# Designing a nanobody against a bacterial HIT domain protein

## The target and its site

The target is a bacterial protein containing a HIT (histidine triad) domain, and the sequence used here may be only one domain of it.

Target sequence: MENRDCFYCSKDQALESLMIEITKLNVSTLYLNKDQTHKGRCIIAFDRHVRELFQLKQEERYYFIEDISNVAKVLDQLFHPDKINFAIYGDLVSHLHIHVVPKVKDSPEWGEAFVNSPKSKKYLSQKNYDDLIHEIKIGLKQGGILNGLT

The binder is a 125-residue nanobody (VHH). Both chains are numbered sequentially, without an antibody numbering scheme.

Starting nanobody: DVQLVESGGGLVNPGGSLRLSCAASGRTLSNYITGWFRQAPGKEREFVVAINEGRISSDAVSLEGRFTISRDNAKNTVYLQINSLRPEDTAVYYCASRNYRSGPVRLIDGFVDYWGQGTLVTVSS

This is the structural model for those sequences.
Amino acid sequence: MENRDCFYCSKDQALESLMIEITKLNVSTLYLNKDQTHKGRCIIAFDRHVRELFQLKQEERYYFIEDISNVAKVLDQLFHPDKINFAIYGDLVSHLHIHVVPKVKDSPEWGEAFVNSPKSKKYLSQKNYDDLIHEIKIGLKQGGILNGLT
Amino acid sequence: DVQLVESGGGLVNPGGSLRLSCAASGRTLSNYITGWFRQAPGKEREFVVAINEGRISSDAVSLEGRFTISRDNAKNTVYLQINSLRPEDTAVYYCASRNYRSGPVRLIDGFVDYWGQGTLVTVSS
Repeated sequence: MENRDCFYCSKDQALESLMIEITKLNVSTLYLNKDQTHKGRCIIAFDRHVRELFQLKQEERYYFIEDISNVAKVLDQLFHPDKINFAIYGDLVSHLHIHVVPKVKDSPEWGEAFVNSPKSKKYLSQKNYDDLIHEIKIGLKQGGILNGLT
Repeated sequence: DVQLVESGGGLVNPGGSLRLSCAASGRTLSNYITGWFRQAPGKEREFVVAINEGRISSDAVSLEGRFTISRDNAKNTVYLQINSLRPEDTAVYYCASRNYRSGPVRLIDGFVDYWGQGTLVTVSS
């Protein structure tokens, strides 16, 4: 957590303009993407500042994959997708993070990579974000991933 | 495309009951979560209740069990039975429908695919 120019490290206004923290996981933090053009799109960011998967210790890689898998299972239960897409980029924001995107066959992008930065964005009201976050947290709690959620 | 037409609104005395209907055309509701929102004067539209193949999600604490949703697949229609009506239930009631694969049974306004035009329920004071 040592790069002040990284918004995942500083958790500043730049981060808050793009996503909303849902909860901490084993070794990562789960965020809801504010642009919901891809409905249910979440981001999982590794907790310490690391650029690449191969820089993780073996136990860190194990729990990072567990965090990703557990979140994907919740999104599968909520969105009933035909597939979940996962994408790790990092060209502009090098802090290790993964996009988790539920996808359906009726999507115009089925068979292709999902558009990472849609030209037309879909933002929700704060109440809608809160409601979706609540449903995700319930799903995580029912899976035994989180305790004491409200 | 799906078209939703609400009916059954009107003026009611406190303690009365109404049954709202939401008839769908264009496609069957079998792959859709369908439910109700309401918007009181000067307020934001709020979720009331929704149904997906027998699963029901509602804001039940705030509704005190007075609202019952049901679906008649043969008529492609969803019903909202509102009992023990109170003046604070005065609102335009909107039918809303969304593909079941686009989110949880609790409908989220921003994810709704189809809206009806609304039916006014007025509870006299």

The site on the target includes the helical residues Leu78, Phe79, Lys127, Asn128, Asp131, Leu132 and Glu135, and the strand residue Asp82. Target loops add Gln36, Lys39, His80, Val104, Asp106, Lys122, Leu124 and Ser125. The starting nanobody meets this mixed hydrophobic and polar surface through its third complementarity-determining loop, CDR3.

All structures and all shifts in binding described here come from computation, not experiment. Every change is made in the nanobody, and each mutant is compared with the template, meaning the best design so far.

## p.Tyr100Asp, p.Ser102Thr and p.Asp109Ala

In CDR3, Tyr100 packs against target His80, Ser102 grazes target Lys39 and Phe79, and Asp109 grazes target Asn128. This mutant is predicted to destabilize the complex, and the template stays. No reliable pose emerges, so its contacts are unknown. Replacing an aromatic ring with a small carboxylate may remove useful packing, although the changes cannot be separated.

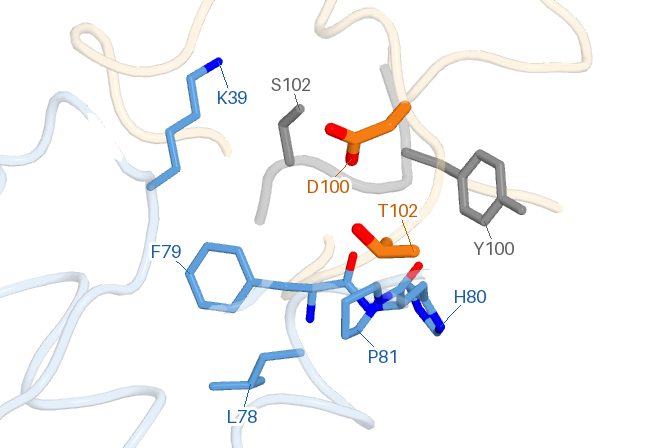
Changes p.Ser102Thr and p.Tyr100Asp overlaid on the template's pose near target Lys39, Phe79 and His80, with old side chains gray, new ones orange and target residues blue. Dashes in these pictures mark polar contacts in a single prediction; some don't hold up in repeat predictions, and the text doesn't count them.

## p.Arg101Trp, p.Pro104Lys and p.Phe111Tyr

Arg101 lies against target His80 and Val104 and forms a salt bridge with target Asp82. Pro104 meets target Glu135, while Phe111 sits among target Lys39, Phe79, Leu124 and Leu132. Together the changes are predicted to destabilize the complex greatly, leaving no trustworthy pose. Possible costs include the lost salt bridge, a looser loop without proline, and a hydroxyl in largely hydrophobic surroundings.

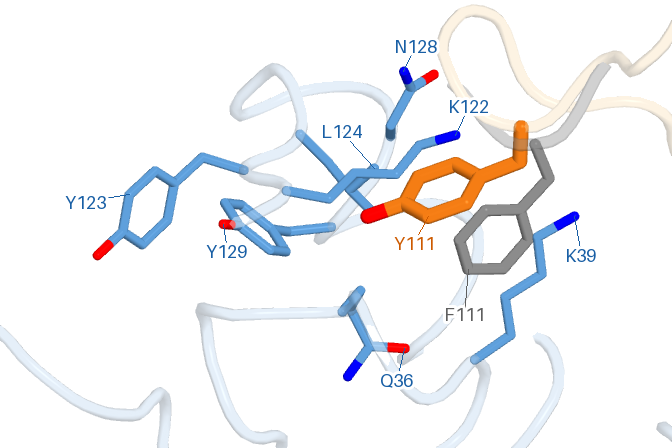
An overlay of p.Phe111Tyr on the template's pose, near target Gln36, Lys39 and Leu124.

## p.Asn52Gly

Asn52, in CDR2, has no lasting contact with the target. Predicted stability is essentially unchanged, so the template is kept. Glycine makes no steady contact either, and although nanobody Arg106 loses its packing against target Asp131, this appears to matter little.

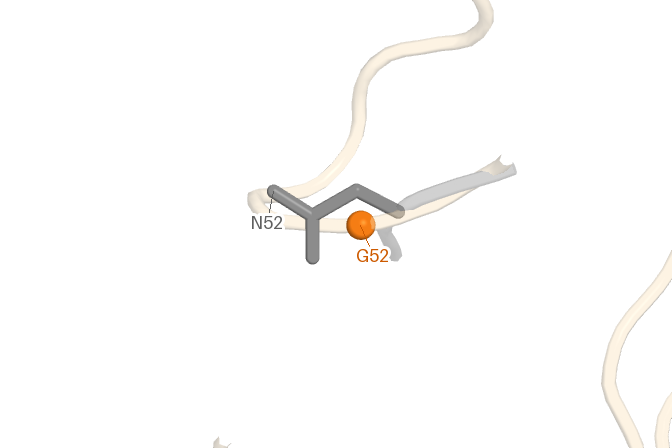
The p.Asn52Gly change, with no target residue close enough to draw.

## p.Ile33Thr, p.Arg101Asn and p.Gly110Asp

Ile33, in CDR1, makes no steady target contact. In CDR3, Arg101 bridges to target Asp82, and Gly110 only brushes target Lys122 and Asn128. The mutant is predicted to stabilize the complex and becomes the template.

Asp110 packs against target Leu124 and Asn128. It hydrogen-bonds to Asn128 and to the backbone of target Ser125, and makes a backbone hydrogen bond to target Lys122. Asn101 gives up the salt bridge but still packs against target His80 and Val104, while Thr33 has no steady contact. Nanobody Pro104 also gains target Leu78 and Phe79. A short carboxylate is a good acceptor for backbone amides, so Asp110 plausibly anchors the loop, but its contribution is not isolated.

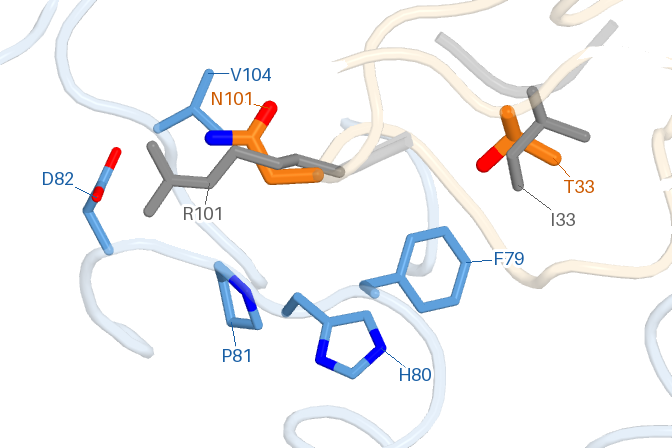
Changes p.Arg101Asn and p.Ile33Thr, with target His80, Asp82 and Val104.

## p.Pro104His, p.Asp110Leu and p.Phe111Leu

Pro104 now rests on target Leu78, Phe79 and Glu135. Asp110 hydrogen-bonds around target Ser125, and Phe111 lies between target Phe79 and Leu124. This combination is predicted to destabilize the complex severely and is dropped. Its pose is uncertain, but leucine can supply neither aspartate's side-chain hydrogen bonds nor phenylalanine's broad face.

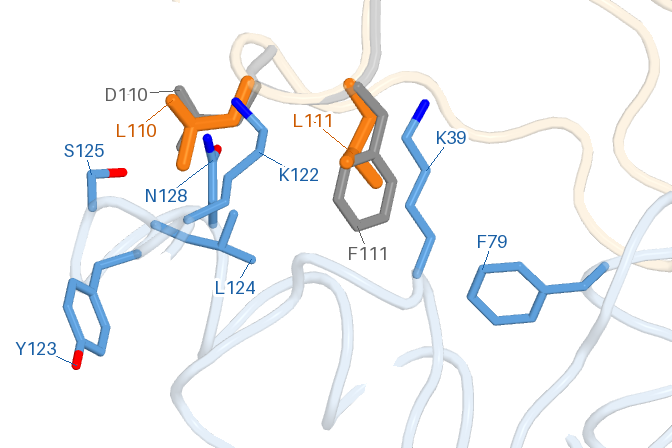
Changes p.Asp110Leu and p.Phe111Leu on the template's pose, beside target Phe79, Leu124, Ser125 and Asn128.

## p.Asn99Arg, p.Asn101Arg and p.Pro104Leu

Asn99, in CDR3, has no steady target partner. Asn101 touches target His80 and Val104, and Pro104 touches target Leu78, Phe79 and Glu135. The mutant is predicted to destabilize the complex sharply, with no dependable pose, and is set aside. Arginine at 101 is accommodated in the starting design, which casts more suspicion on the other changes.

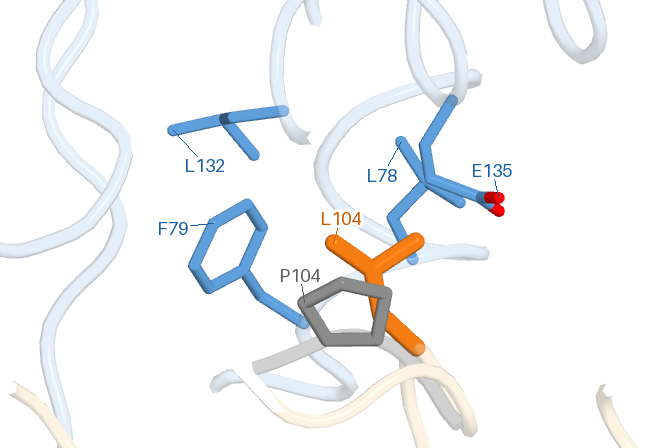
The p.Pro104Leu change on the template's pose, near target Leu78, Phe79 and Glu135.

## p.Asn101Arg, p.Gly103Ile and p.Pro104Leu

Asn101 lies on target His80 and Val104. Gly103 skims target Leu78 and Phe79, against which Pro104 packs. These changes are predicted to destabilize the complex strongly, and the template stands. No pose is convincing. Glycine and proline have unusual backbone preferences, so replacing both may reshape this part of CDR3.

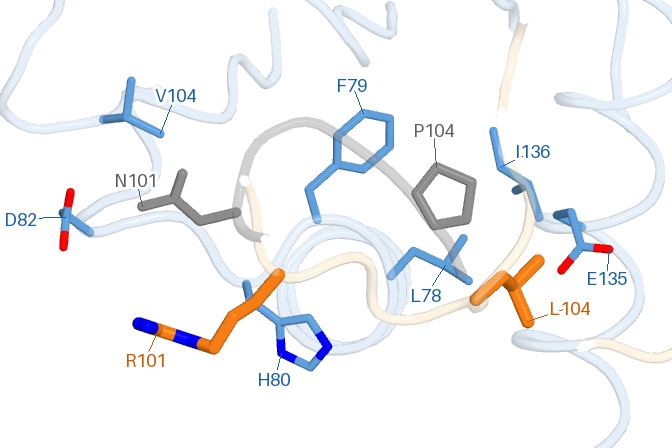
Changes p.Pro104Leu and p.Asn101Arg on the template's pose, with target Leu78, Phe79, His80 and Asp82.

## p.Asn99Arg

Here the only residue changed is Asn99, which has no lasting target contact. Arginine is predicted to destabilize the complex greatly and is not kept. The mutant cannot be placed reliably, and the template's contacts do not explain the loss.

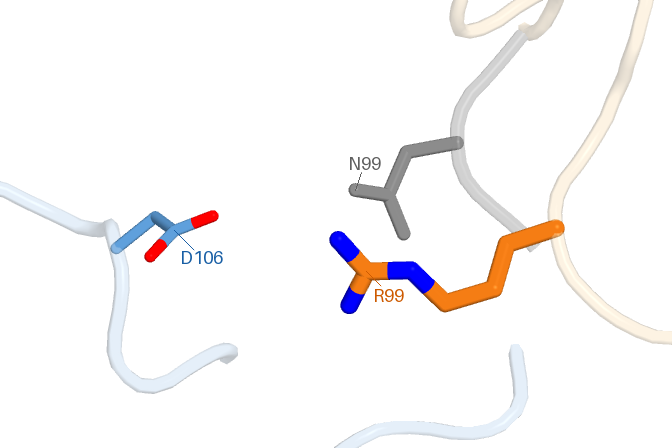
The p.Asn99Arg change near target Asp106.

## p.Pro104Leu, p.Ile108Thr and p.Phe111Gln

Pro104 and Phe111 both touch target Phe79, while Ile108, also in CDR3, packs against target Asn128, Asp131 and Leu132. The mutant is predicted to destabilize the complex severely and is discarded without a credible pose. Threonine and glutamine probably cover the hydrophobic patch around target Leu132 poorly, and the proline is lost as well.

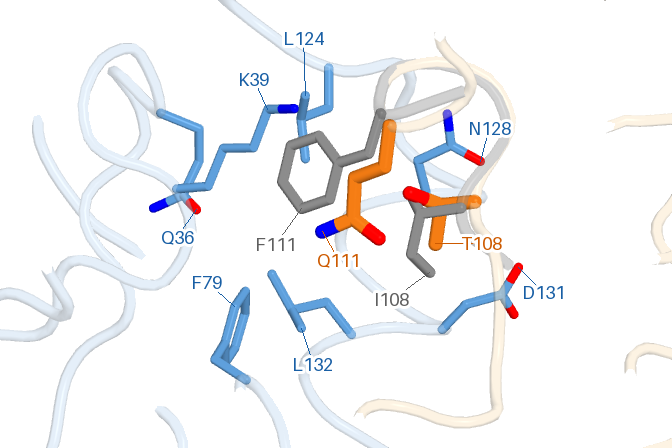
Changes p.Phe111Gln and p.Ile108Thr on the template's pose, near target Phe79, Leu124 and Leu132.

## p.Asn101Arg, p.Pro104Leu and p.Asp110Gly

Asn101 contacts target His80, Pro104 contacts target Leu78 and Phe79, and Asp110 bonds to target Ser125 and Asn128. Changing them is predicted to destabilize the complex greatly, so the template stays. No firm pose is found. Arg101 and Gly110 merely restore starting residues, which points toward Leu104, though Asp110's side-chain bonds also go.

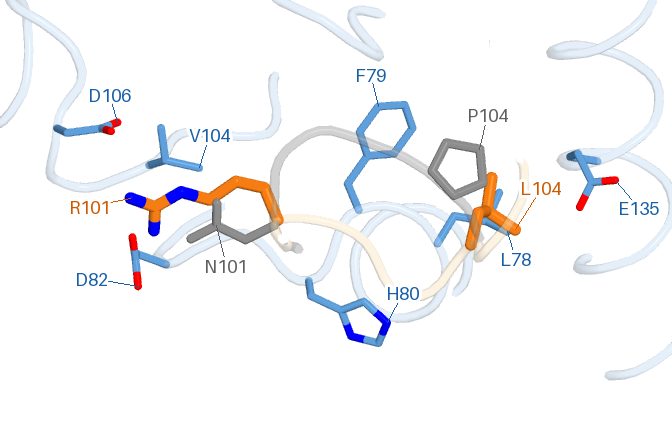
An overlay of p.Asn101Arg and p.Pro104Leu on the template's pose, with target Leu78, His80 and Asp82.

## p.Asn101Trp, p.Asp110Tyr and p.Asp113Gln

Asn101 packs on target His80 and Val104, Asp110 sits against target Leu124 and Asn128, and Asp113, in CDR3, has no steady partner. This set is predicted to destabilize the complex heavily and is rejected. The pose is unresolved, but large aromatic rings may crowd places that short polar side chains fit.

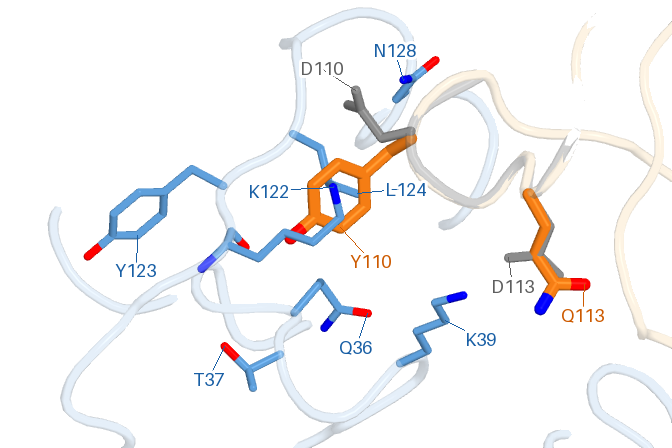
Changes p.Asp110Tyr and p.Asp113Gln on the template's pose, near target Lys39, Lys122 and Asn128.

## p.Gly103Phe, p.Asp109Tyr and p.Asp110His

Gly103 lightly touches target Leu78 and Phe79. Asp109 brushes target Asn128, to which Asp110 hydrogen-bonds. The mutant is predicted to destabilize the complex markedly, yields no reliable pose and is dropped. Added bulk could distort the loop, and histidine is unlikely to reproduce the bonding geometry of a carboxylate.

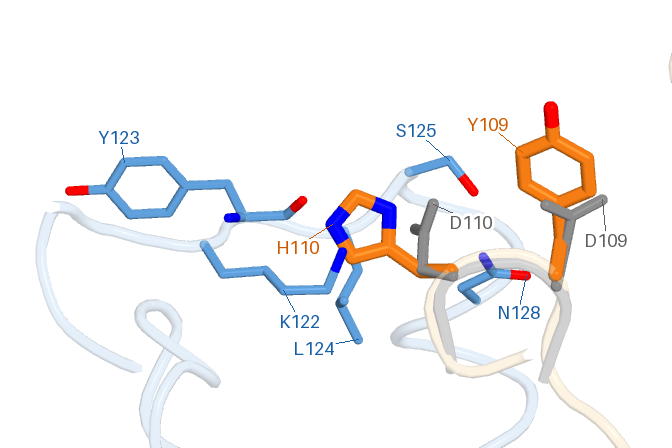
Changes p.Asp110His and p.Asp109Tyr on the template's pose, beside target Lys122, Ser125 and Asn128.

## p.Glu53Pro

Glu53, in CDR2, has no lasting contact with the target. Proline here is predicted to stabilize the complex, and this mutant becomes the template. Pro53 makes no steady contact either, and nanobody Pro104 loses its packing on target Phe79, so the contacts do not explain the gain. A stiffer CDR2 or the removal of a negative charge might act indirectly.

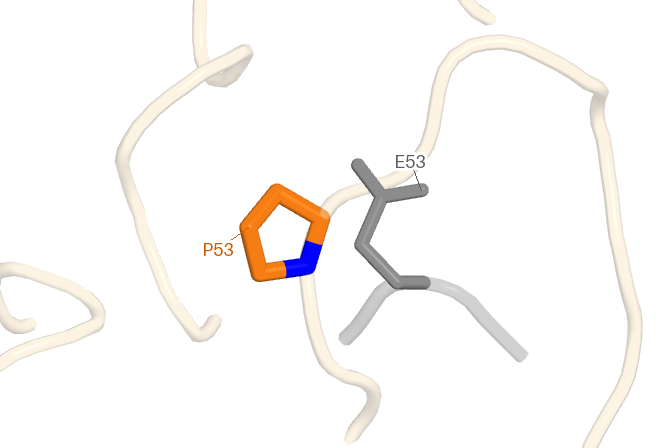
The p.Glu53Pro change, with no target residue near enough to be shown.

## p.Asn99Arg, p.Ser102Thr and p.Asp109Glu

Asn99 has no steady partner, Ser102 grazes target Lys39 and Phe79, and Asp109 grazes target Asn128. The combination is predicted to stabilize the complex and is carried forward as the template.

Arg99 forms a salt bridge with target Asp106, and Glu109 makes a backbone hydrogen bond to target Asn128. Thr102 keeps serine's light contacts, while nanobody Tyr100 loses a hydrogen bond to target His80. The salt bridge is a tempting explanation, yet p.Asn99Arg alone is strongly unfavorable on the previous template. Its value seems to depend on context, perhaps because Pro53, Thr102 or Glu109 helps position the loop.

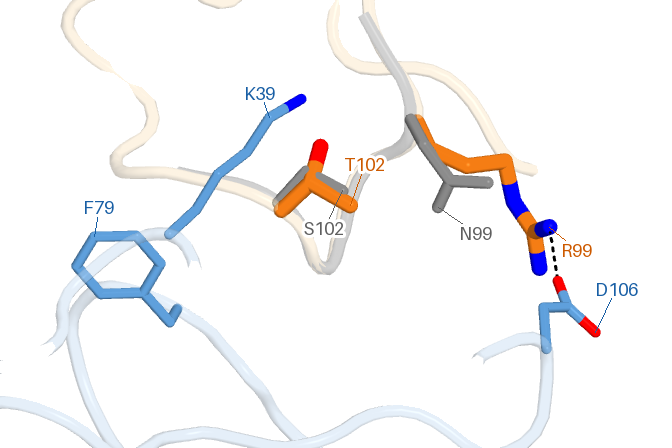
Changes p.Ser102Thr and p.Asn99Arg, with target Lys39, Phe79 and Asp106.

## p.Tyr100Phe, p.Asn101His and p.Thr102Val

Tyr100 and Asn101 both pack against target His80, and Thr102 skims target Lys39 and Phe79. The mutant is predicted to destabilize the complex greatly, and the template remains. With no dependable pose, the cause is unclear. Shapes change little, so the lost hydroxyls or the replaced amide may matter.

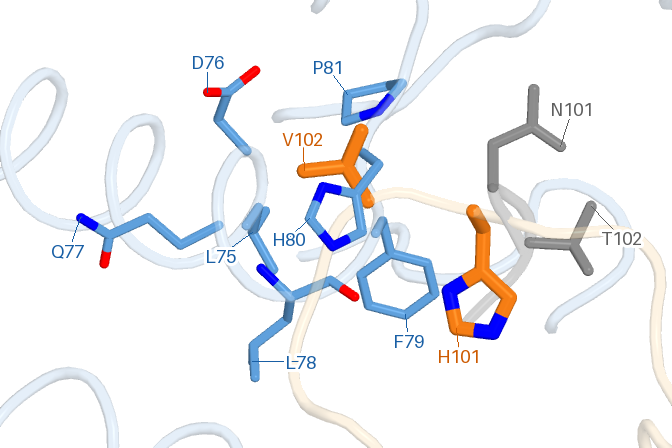
Changes p.Asn101His and p.Thr102Val on the template's pose, near target Leu78, Phe79 and His80.

## p.Asn52Arg, p.Ile108Thr and p.Asp113Glu

In this template, Asn52 just reaches target His80, and Asp113 just reaches target Lys39. Ile108 packs against target Asn128, Asp131 and Leu132. These changes are predicted to destabilize the complex severely, give no credible pose and are not kept. Threonine at 108 again appears in an unfavorable mutant, consistent with a need for hydrophobic bulk, though it is never tested alone.

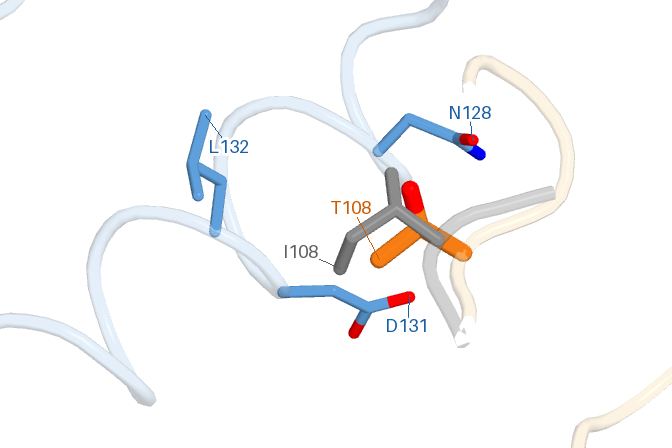
The p.Ile108Thr change on the template's pose, with target Asn128, Asp131 and Leu132.

## p.Pro104Val

In the current template, Pro104 packs against target Leu78, Phe79 and Glu135. This single change is predicted to destabilize the complex greatly and is discarded, with no reliable pose. Valine is hydrophobic and similar in size, so the loss suggests that proline's ring shape or its restraint on the backbone is what counts.

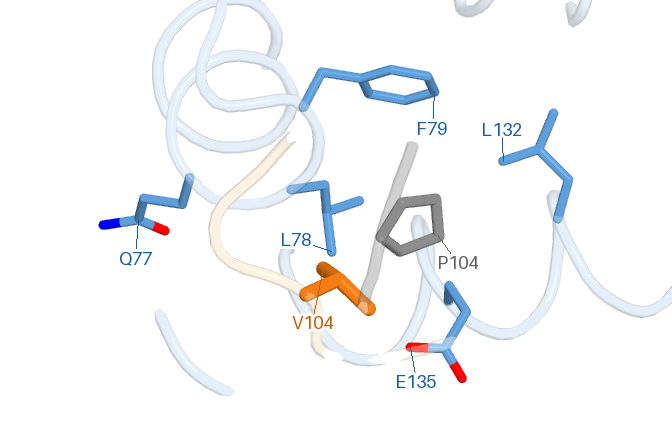
The p.Pro104Val change on the template's pose, near target Leu78, Phe79 and Glu135.

## p.Asn101Leu, p.Pro104Trp and p.Arg106His

Asn101 touches target His80 and Val104, and Pro104 lies on target Leu78 and Phe79. Arg106, in CDR3, packs against target Asp131 and Glu135 and forms a salt bridge with Asp131, despite the like charge of nearby target Lys127. The mutant is predicted to destabilize the complex strongly, and the template is retained. Its pose is uncertain. Losing proline may suffice, and the shorter, mostly neutral histidine is unlikely to keep the salt bridge.

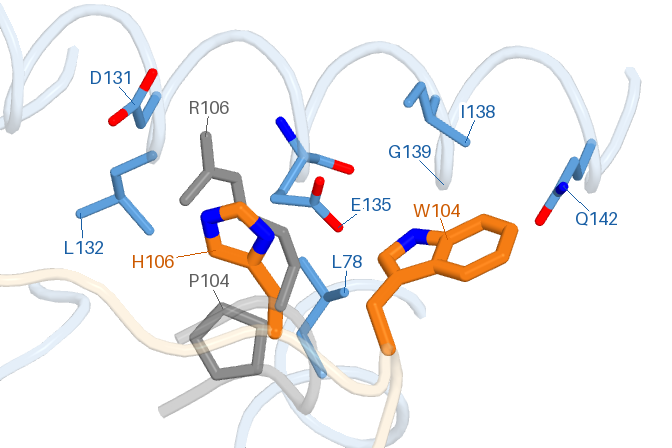
Changes p.Pro104Trp and p.Arg106His on the template's pose, with target Leu78, Asp131 and Glu135.

## The final design

The best design carries p.Ile33Thr, p.Glu53Pro, p.Asn99Arg, p.Arg101Asn, p.Ser102Thr, p.Asp109Glu and p.Gly110Asp. Its complex is predicted to be far more stable than the starting one, although confidence in the modelled interface is only moderate.

Final nanobody: DVQLVESGGGLVNPGGSLRLSCAASGRTLSNYTTGWFRQAPGKEREFVVAINPGRISSDAVSLEGRFTISRDNAKNTVYLQINSLRPEDTAVYYCASRRYNTGPVRLIEDFVDYWGQGTLVTVSS

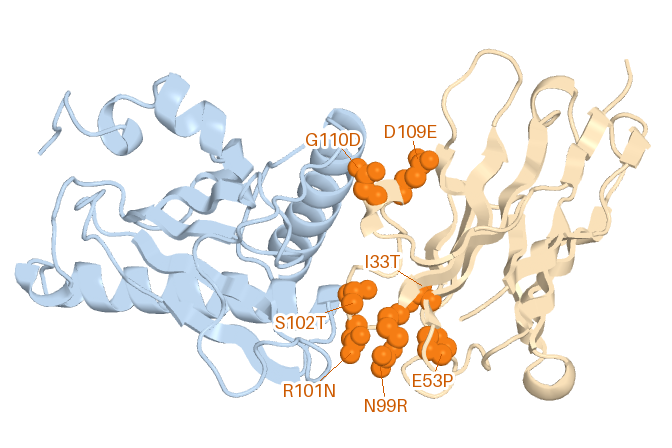
The whole final complex, with the target pale blue, the nanobody pale orange and side chains that differ from the start as orange spheres.

## What this target wants from a binder

The predictions favor a CDR3 with a hydrophobic center. Pro104 covers target Leu78 and Phe79, Ile108 meets target Leu132, and Phe111 lies among target Gln36, Lys39, Phe79, Leu124 and Leu132. The evidence is clearest for the proline, since even valine alone is strongly unfavorable.

Around this center, the predictions favor well-placed polar groups. Asp110 offers a short acceptor to the backbone of target Ser125, and both it and Glu109 make backbone hydrogen bonds to target Asn128. Arg106 pairs with target Asp131, and Arg99 with target Asp106, though Arg99 is favored only alongside other changes. Aromatic Tyr100 and compact Asn101 cover target His80, with no apparent need for a salt bridge to target Asp82. Away from the interface, proline is preferred to glutamate at nanobody position 53.

The predictions argue against replacing Pro104, adding bulk at nanobody positions 103 or 110, putting tryptophan at 101, or making 108 or 111 smaller or more polar. Apart from the proline, these warnings rest on combined changes and are correspondingly less certain.